Designing a nanobody against a viral GroES

The target is the co-chaperonin GroES from an uncultured virus, and the sequence used may be just one domain of it. The binder is a 118-residue nanobody with three variable loops, CDR1 to CDR3. All structures and binding verdicts here are computed, the verdicts expressing the quality of a predicted interface with no experiment behind them.

Target sequence: MADAKLDFQPYGGWVILPNPAAKKRESGIILEDDVANKLRTNVLEVLAVGPDCRQTQVGDTVMVDPSSEAMIVHINEVSYLFVNEFQILGKF

Starting nanobody: QVQLVQSGGGLVQAGGSLRLSCAASVRLSNNYLLGWYRQAPGKQRELVADIDSAGDAFYADSGKGRFTISRDNAKNTVYLQMNRLKPEDTAVYYCHAVNILFGGNGAWGQGTQVTVSS

Structure prediction before any mutation:
């Protein structure tokens, strides 16, 4: 069972993902280039989905199109990545 | 490929202040985390501060309370204001930009020497 869900309901086809910046810092502060190059920062767990999302559910592990421009939004002083479902390449 | 051009730096007495600037050659999308690292002789490069496109800043303990990072998204520029400088802040400072959705370490500026004398 996934941990507690994000207490925020996005509209439309929006999908909320963790901001990978924190993960980058934790792993990248000391990392050598070859270790950093193996990290997948565009593969993220879905925290919330809007009602127009058809193939994406909370708890899915999705791959985001890294060329897409995403939106960073704060909810309760925590930053999250907002993307639209069409910016998701697929899920695992 | 993003090119980062740094300015600022130099020699300053302990207790003084410096402001570092770093401009990107092209517009950086909202996906970019911008920041500053430093490297003293014989030490590993370490994070000083970074900031996302929404203005959420992170500070390493070494400069917390003394350093302030900011960014101007319209100018693709990141700044580091360093106050109450100490001799242990002496290092080469590197601007850094990374797309948070890509692997790898991103791009680095050319480095600028900061020397704090007693």
């Amino acid at each position: 069972m996934a941990d507690a869900k994000l207490d925020f309901q996005p509209y439309g086809g929006w999908v909320i993902l963790p901001n990978p910046a924190a993960k980058k810092r934790e792993s990248g502060i000391i990392l050598e280039d070859d270790v950093a190059n193996k990290l997948r920062t565009n593969v993220l767990e879905v925290l919330a989905v809007g009602p127009d999302c058809r193939q994406t559910q909370v708890g899915d592990t999705v791959m985001v199109d890294p060329s897409s421009e995403a939106m960073i939004v704060h909810i309760n002083e925590v930053s999250y990545l907002f993307v639209n479902e069409f910016q998701i390449l697929g899920k695992f | 490929q993003v090119q980062l051009v740094q300015s600022g730096g130099g020699l300053v007495q302990a207790g003084g202040s410096l402001r570092l600037s770093c401009a990107a050659s092209v517009r950086l999308s909202n996906n970019y985390l911008l920041g500053w690292y430093r490297q003293a002789p014989g030490k590993q490069r370490e994070l000083v501060a970074d900031i996302d496109s929404a203005g959420d800043a992170f500070y390493a303990d070494s400069g917390k309370g003394r350093f302030t990072i900011s960014r101007d998204n319209a100018k693709n520029t990141v700044y580091l204001q360093m106050n109450r400088l100490k001799p242990e802040d002496t290092a080469v400072y590197y601007c850094h930009a990374v797309n948070i959705l890509f692997g790898g370490n991103g791009a680095w500026g050319q480095g600028t020497q900061v020397t704090v004398s007693s």

The site on the target includes helical residues Ala21, Lys24 and Arg25, loop residues around Thr41 and from Asp65 to Ala70, and strand residues Ile72, His74 and Leu81. Numbering runs sequentially along each chain, not by an antibody scheme. Every trial mutates the template, the best nanobody so far, and is compared with it.

1. Which way does predicted affinity move with p.Leu101Asn, p.Phe102Tyr and p.Gly104Tyr? Prediction: Sharply downward. In the template's CDR3, Leu101 and Phe102 rest on target Pro66, and their backbones hydrogen-bond to target Thr41. The Gly104 backbone bonds to target Lys24 and Ala36. The mutant cannot be placed reliably, so its contacts are unknown. Lost hydrophobic packing or added bulk could be responsible. The template stays.

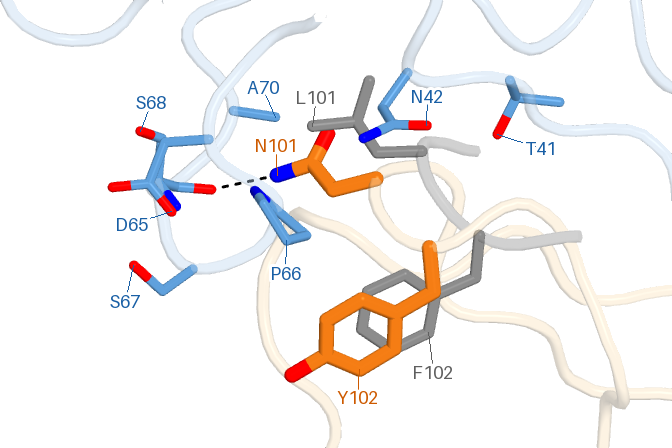
Binder p.Leu101Asn and p.Phe102Tyr near target Thr41, Asn42 and Pro66, with old side chains gray, new ones orange and target residues blue. Here and below, any dashes link polar atoms that lie close in one sampled model; a bond that most other predictions lack is treated as absent in the text.

2. Are p.Asn31Tyr, p.Ala54Ser and p.Asn99Tyr a predicted upgrade? Prediction: No, a large downgrade. Binder Asn31, in CDR1, hydrogen-bonds to the backbone of target Ser68 and Ala70. Ala54, in CDR2, lies against target Ile72, while Asn99, in CDR3, grazes target Lys24 and Pro66. No dependable pose emerges. A tyrosine ring may fit poorly where a small amide meets backbone, but no mutation is isolated, and none is kept.

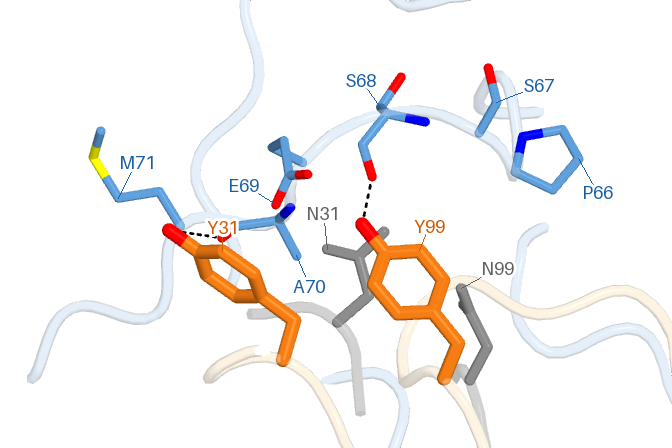
Binder p.Asn31Tyr and p.Asn99Tyr beside target Pro66, Ser68, Glu69 and Ala70.

3. Do p.Ser53Glu and p.Gly104Tyr make the binder stickier in the model? Prediction: No, less sticky. In CDR2, Ser53 brushes target Ile72, whereas Glu53 finds no steady partner. Binder Tyr104 packs against target Lys24, Leu31, Leu39 and Thr41 but gives up glycine's backbone bonds, and binder Phe102 loses its bond to target Lys24. The ring may reshape CDR3 at a cost, though the glutamate could also matter. Both are dropped.

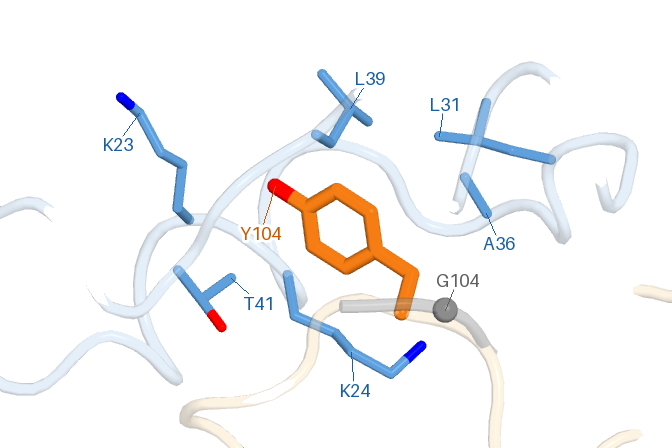
Binder p.Gly104Tyr among target Lys24, Leu31, Leu39 and Thr41, with the old binder laid onto the new pose.

4. Up, down or flat: predicted binding after p.Asp50Leu and p.Gly104Ala? Prediction: Flat. Asp50, in CDR2, forms a salt bridge with target Arg25, while Leu50 only skims that arginine and target Ile30. Binder Ala104 trades glycine's backbone bonds for a faint touch on target Asn37. Binder Asp56 gains a bond to target Ser79, which may compensate, but the lost interactions appear dispensable here. The template is unchanged.

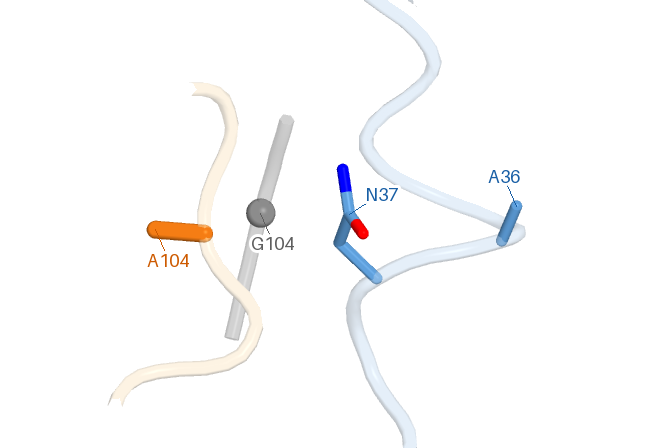
Binder p.Gly104Ala next to target Ala36 and Asn37.

5. In which direction do p.Asp56Ala, p.Ile100Val and p.Gly103Phe move computed affinity? Prediction: Upward. In CDR3, Gly103 makes only glancing contacts, whereas Phe103 packs on target Pro20, Lys24, Leu39 and Thr41. Binder Val100 keeps isoleucine's contacts with target Pro20, Leu81 and Thr41. In CDR2, Ala56 still rests on target His74 and adds a backbone bond to it. Covering nonpolar surface with a ring plausibly helps, although credit cannot be divided. All three enter the template.

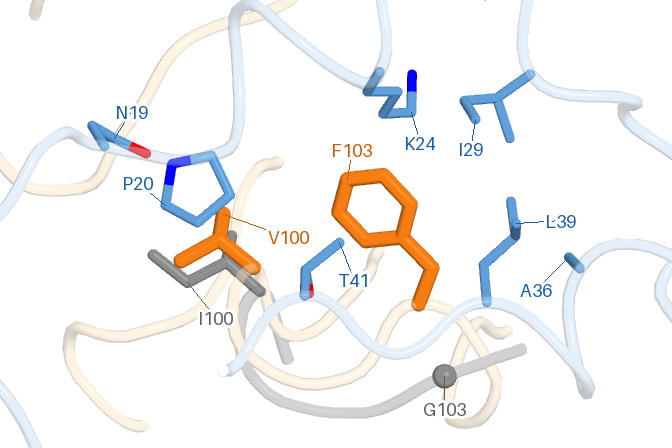
Binder p.Ile100Val and p.Gly103Phe with target Pro20, Lys24, Leu39 and Thr41.

6. Is the combination of p.Asn31Tyr, p.Leu33Glu and p.Phe58Glu an upgrade for modelled binding? Prediction: No, a steep downgrade. Leu33, in CDR1, packs on target Ala21 and Lys24, and Phe58, in CDR2, on target Arg25. Glutamates might seem suited to these basic neighbours, but they sacrifice nonpolar surface and are costly to bury. Tyrosine again replaces the binder's backbone-binding Asn31. No trustworthy pose is found to tell these explanations apart, and the template stands.

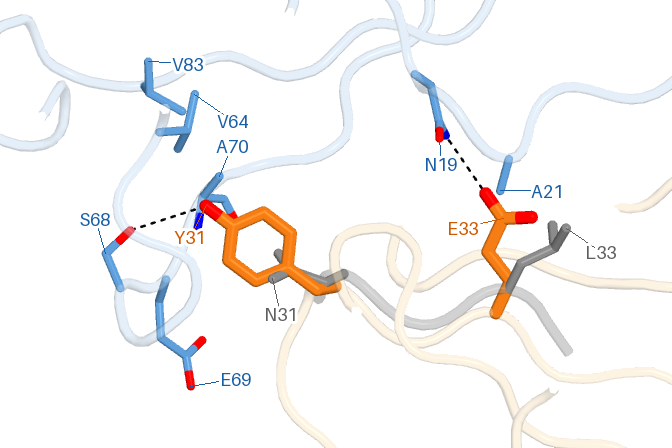
Binder p.Asn31Tyr and p.Leu33Glu near target Ala21, Ser68, Glu69 and Ala70.

7. Is the binder expected to be stickier with p.Asn30Ser? Prediction: No, about equally sticky. Asn30, in CDR1, packs on target Glu69 and bonds to it through both side chain and backbone. The shorter Ser30 bonds to the backbone of target Ala70 instead. One small polar residue apparently substitutes for another, so those Glu69 bonds seem replaceable. The template keeps Asn30.

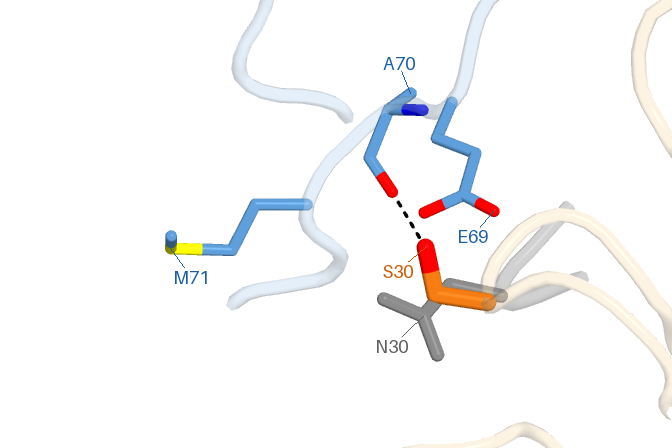
Binder p.Asn30Ser beside target Glu69, Ala70 and Met71.

8. Does p.Asn31Arg send predicted binding up, down or nowhere? Prediction: Down. Binder Arg31 touches target Ser67 and forms a salt bridge with target Glu69, but asparagine's bonds to the target backbone at Ser68 and Ala70 disappear. Binder Ser29 and Asn30 also lose contacts with that glutamate. This single mutation suggests that a short amide's close fit is worth more here than an added charge pair. Asn31 stays.

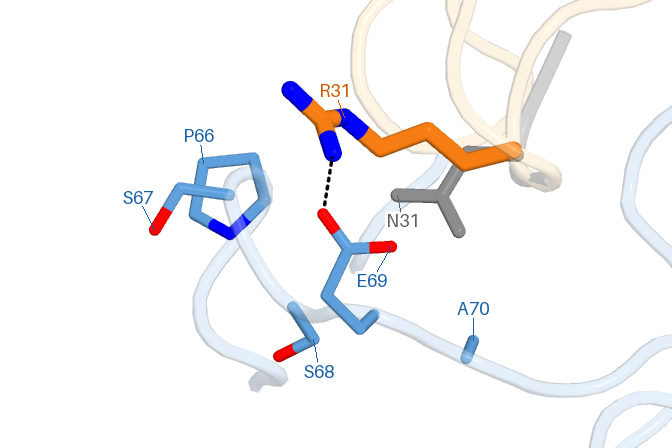
Binder p.Asn31Arg along target Ser67, Ser68, Glu69 and Ala70.

9. Which way does modelled affinity go with p.Gly106Pro? Prediction: Upward. Gly106, in CDR3, has no stable contact with the target, and Pro106 only grazes target Asp33, so contacts do not explain the gain. Proline restricts the backbone far more than glycine and may hold the loop in a shape suited to binding. Pro106 joins the template.

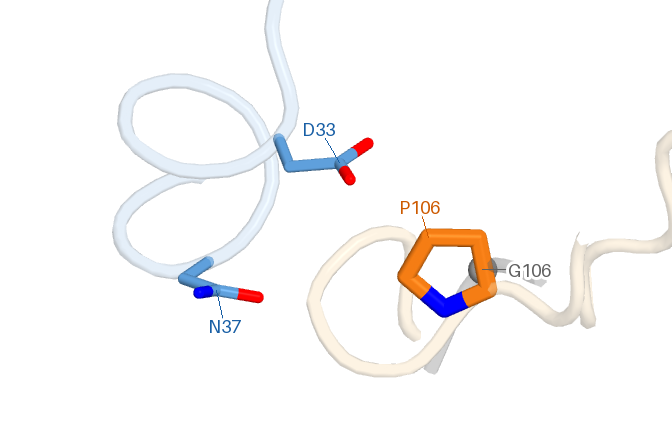
Binder p.Gly106Pro near target Asp33 and Asn37.

10. Do p.Ser29Lys and p.Asn30Asp count as a predicted upgrade? Prediction: No, a sideways move. In CDR1, Lys29 packs on target Glu69 as serine does and adds a bond to the backbone of target Ser67. Binder Asp30 gives up asparagine's bonds and puts a negative charge close to the same glutamate. The new bond and the repulsion may roughly cancel. Neither mutation is adopted.

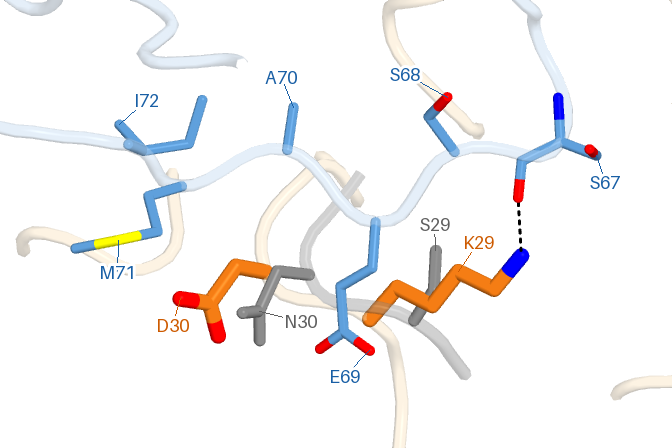
Binder p.Ser29Lys and p.Asn30Asp around target Ser67, Glu69 and Ala70.

11. Do p.Asn30Ser, p.Asn31Arg and p.Phe58Asn make the modelled binder stickier? Prediction: No, less sticky. Binder Ser30 again swaps target Glu69 for the backbone of target Ala70. Binder Arg31 reaches target Ser67 and Ser68 but lacks asparagine's bond to Ala70. Binder Asn58 packs on target Arg25, as phenylalanine does. Given trials 7 and 8, the arginine is the likeliest cause. The template holds.

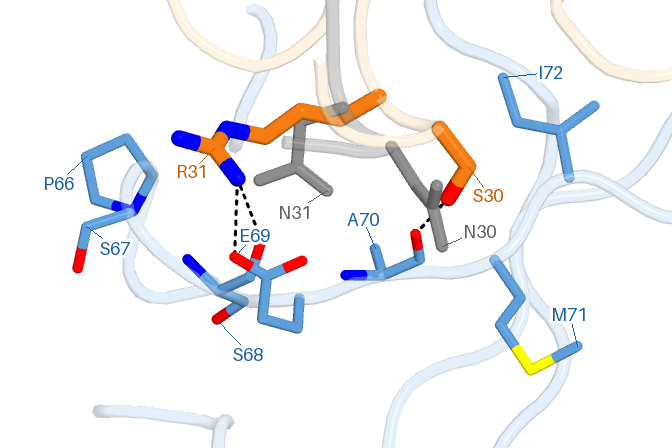
Binder p.Asn30Ser and p.Asn31Arg facing target Ser67, Ser68, Glu69 and Ala70.

12. Up, down or flat: computed binding after p.Ser29Pro, p.Asn31Arg and p.Phe58Asn? Prediction: Down. Binder Pro29 loses serine's contact with target Glu69, and binder Asn30 lets go of it too. Binder Arg31 bonds to the backbone of target Pro66, Ser67 and Ser68, while binder Asn58 stays against target Arg25. Arginine again finds partners, yet probably unsettles CDR1, perhaps aided by the proline. None is carried forward.

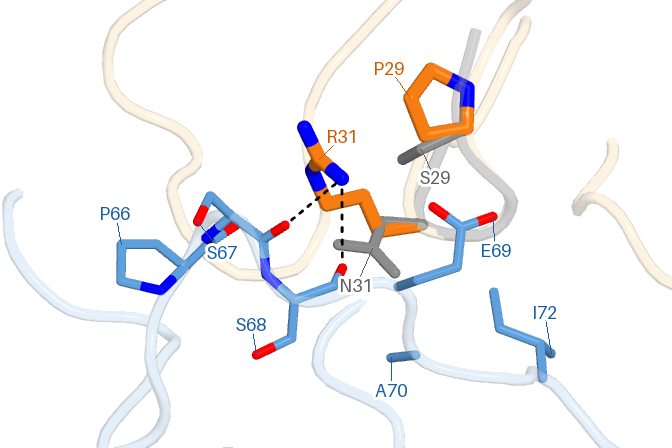
Binder p.Ser29Pro and p.Asn31Arg by target Pro66, Ser67, Ser68 and Glu69.

13. Where does predicted affinity head with p.Arg27His? Prediction: Downward. Arg27, in CDR1, forms a salt bridge with target Glu69. Histidine is shorter and mostly uncharged at neutral pH, and it makes no lasting contact with the target. With nothing else mutated, the lost charge pair is the natural explanation. Arg27 remains.

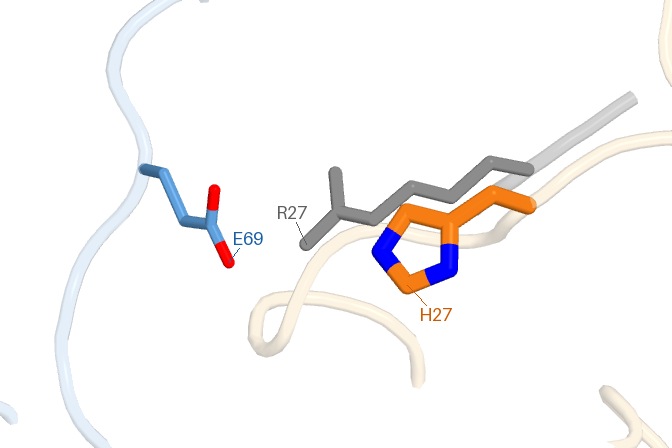
Binder p.Arg27His and target Glu69.

14. Are p.Phe58Asn and p.Phe102Asp an upgrade for expected binding? Prediction: Yes, an upgrade. Binder Asn58 preserves the packing on target Arg25, and binder Asp102 preserves the backbone bond to target Thr41, so neither contact needs a ring. Nearby, binder Ala56 gains a backbone bond to target Arg25, and binder Phe103 gains one to target Thr41 while packing on target Ala21. Shedding two rings may let these neighbours settle better, though neither mutation is tested alone. Both enter the template.

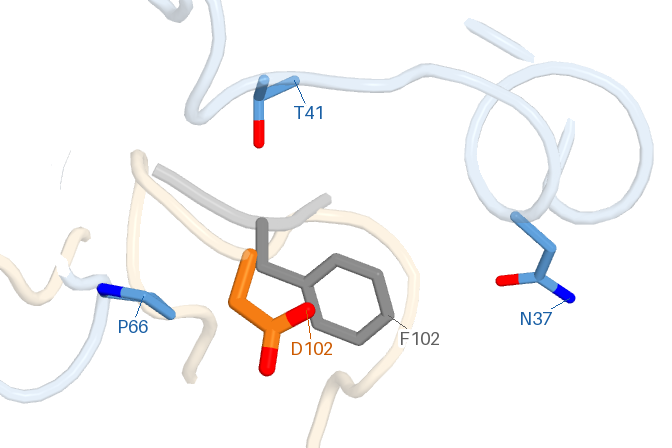
Binder p.Phe102Asp near target Asn37, Thr41 and Pro66.

15. Are p.Asp50Tyr, p.Ile51Val and p.Asn99Ile predicted to make the binder stickier? Prediction: No, far less sticky. Binder Tyr50 exchanges the salt bridge with target Arg25 for weak touches, and binder Val51 loses isoleucine's slight contact there. Binder Ile99 cannot make the bond that Asn99 now forms with the backbone of target Pro66. Binder Arg27 and Asn30 also lose their bonds to target Glu69. Since leucine at 50 is tolerated in trial 4, tyrosine's bulk or the loss of Asn99 may matter more than the missing charge. All are discarded.

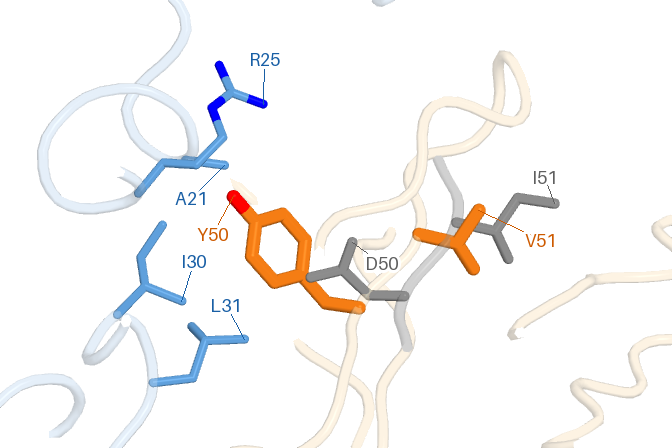
Binder p.Asp50Tyr and p.Ile51Val with target Ala21, Arg25, Ile30 and Leu31.

16. Is predicted binding up, down or flat after p.Ser29Val and p.Ala56Ser? Prediction: Down. Binder Val29 still packs on target Glu69, though binder Asn30 loses its backbone bond to that residue. Binder Ser56 keeps the backbone bond to target Arg25 but no longer rests on target His74. Alanine's methyl may suit the histidine ring better, but either mutation could be responsible. The template is retained.

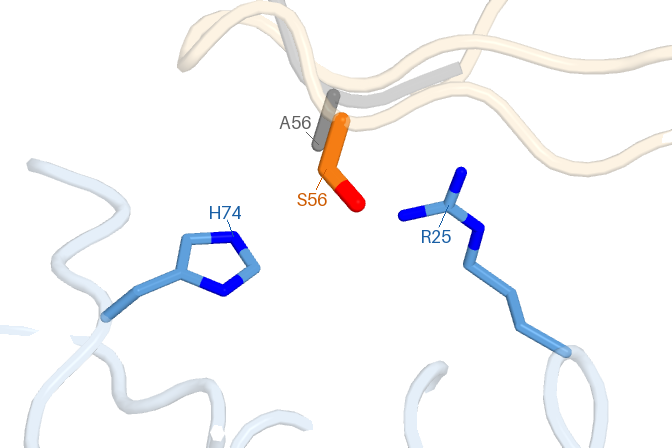
Binder p.Ala56Ser beside target Arg25 and His74.

The best design overall is the template from trial 14, carrying p.Asp56Ala, p.Phe58Asn, p.Ile100Val, p.Phe102Asp, p.Gly103Phe and p.Gly106Pro. It is predicted to bind far better than the starting nanobody, with a confidently modelled interface.

Final nanobody: QVQLVQSGGGLVQAGGSLRLSCAASVRLSNNYLLGWYRQAPGKQRELVADIDSAGAANYADSGKGRFTISRDNAKNTVYLQMNRLKPEDTAVYYCHAVNVLDFGNPAWGQGTQVTVSS

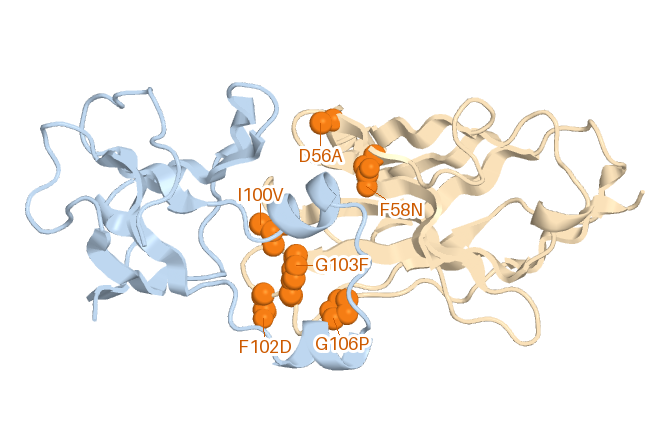
The whole final complex, with the target pale blue, the binder pale orange and side chains that differ from the start as orange spheres.

The predictions favor a CDR3 whose backbone, from 100 to 103, hydrogen-bonds to target Thr41. Hydrophobic binder residues at 100, 101 and 103 cover target Pro20, Ala21, Pro66 and Leu81, with a ring at 103. Position 102 needs no ring, and proline is preferred to glycine at 106.

At the target's Pro66 to Ala70 loop, they favor a long positive side chain at binder 27 for Glu69 and short amides at binder 31 and 99 for the backbone. Binder 29 and 30 allow some variation. Around target Arg25 and His74, the best design uses binder Leu33, Asp50, Asp52, Ala56 and Asn58, although the Asp50 salt bridge appears replaceable. Framework Tyr37 adds a bond to target Lys24.

The predictions argue most clearly against arginine at binder 31 and histidine at 27. Tyrosine at 31, 50, 99 or 104 and glutamate at 33 or 58 also warrant caution, though each is seen only alongside other mutations.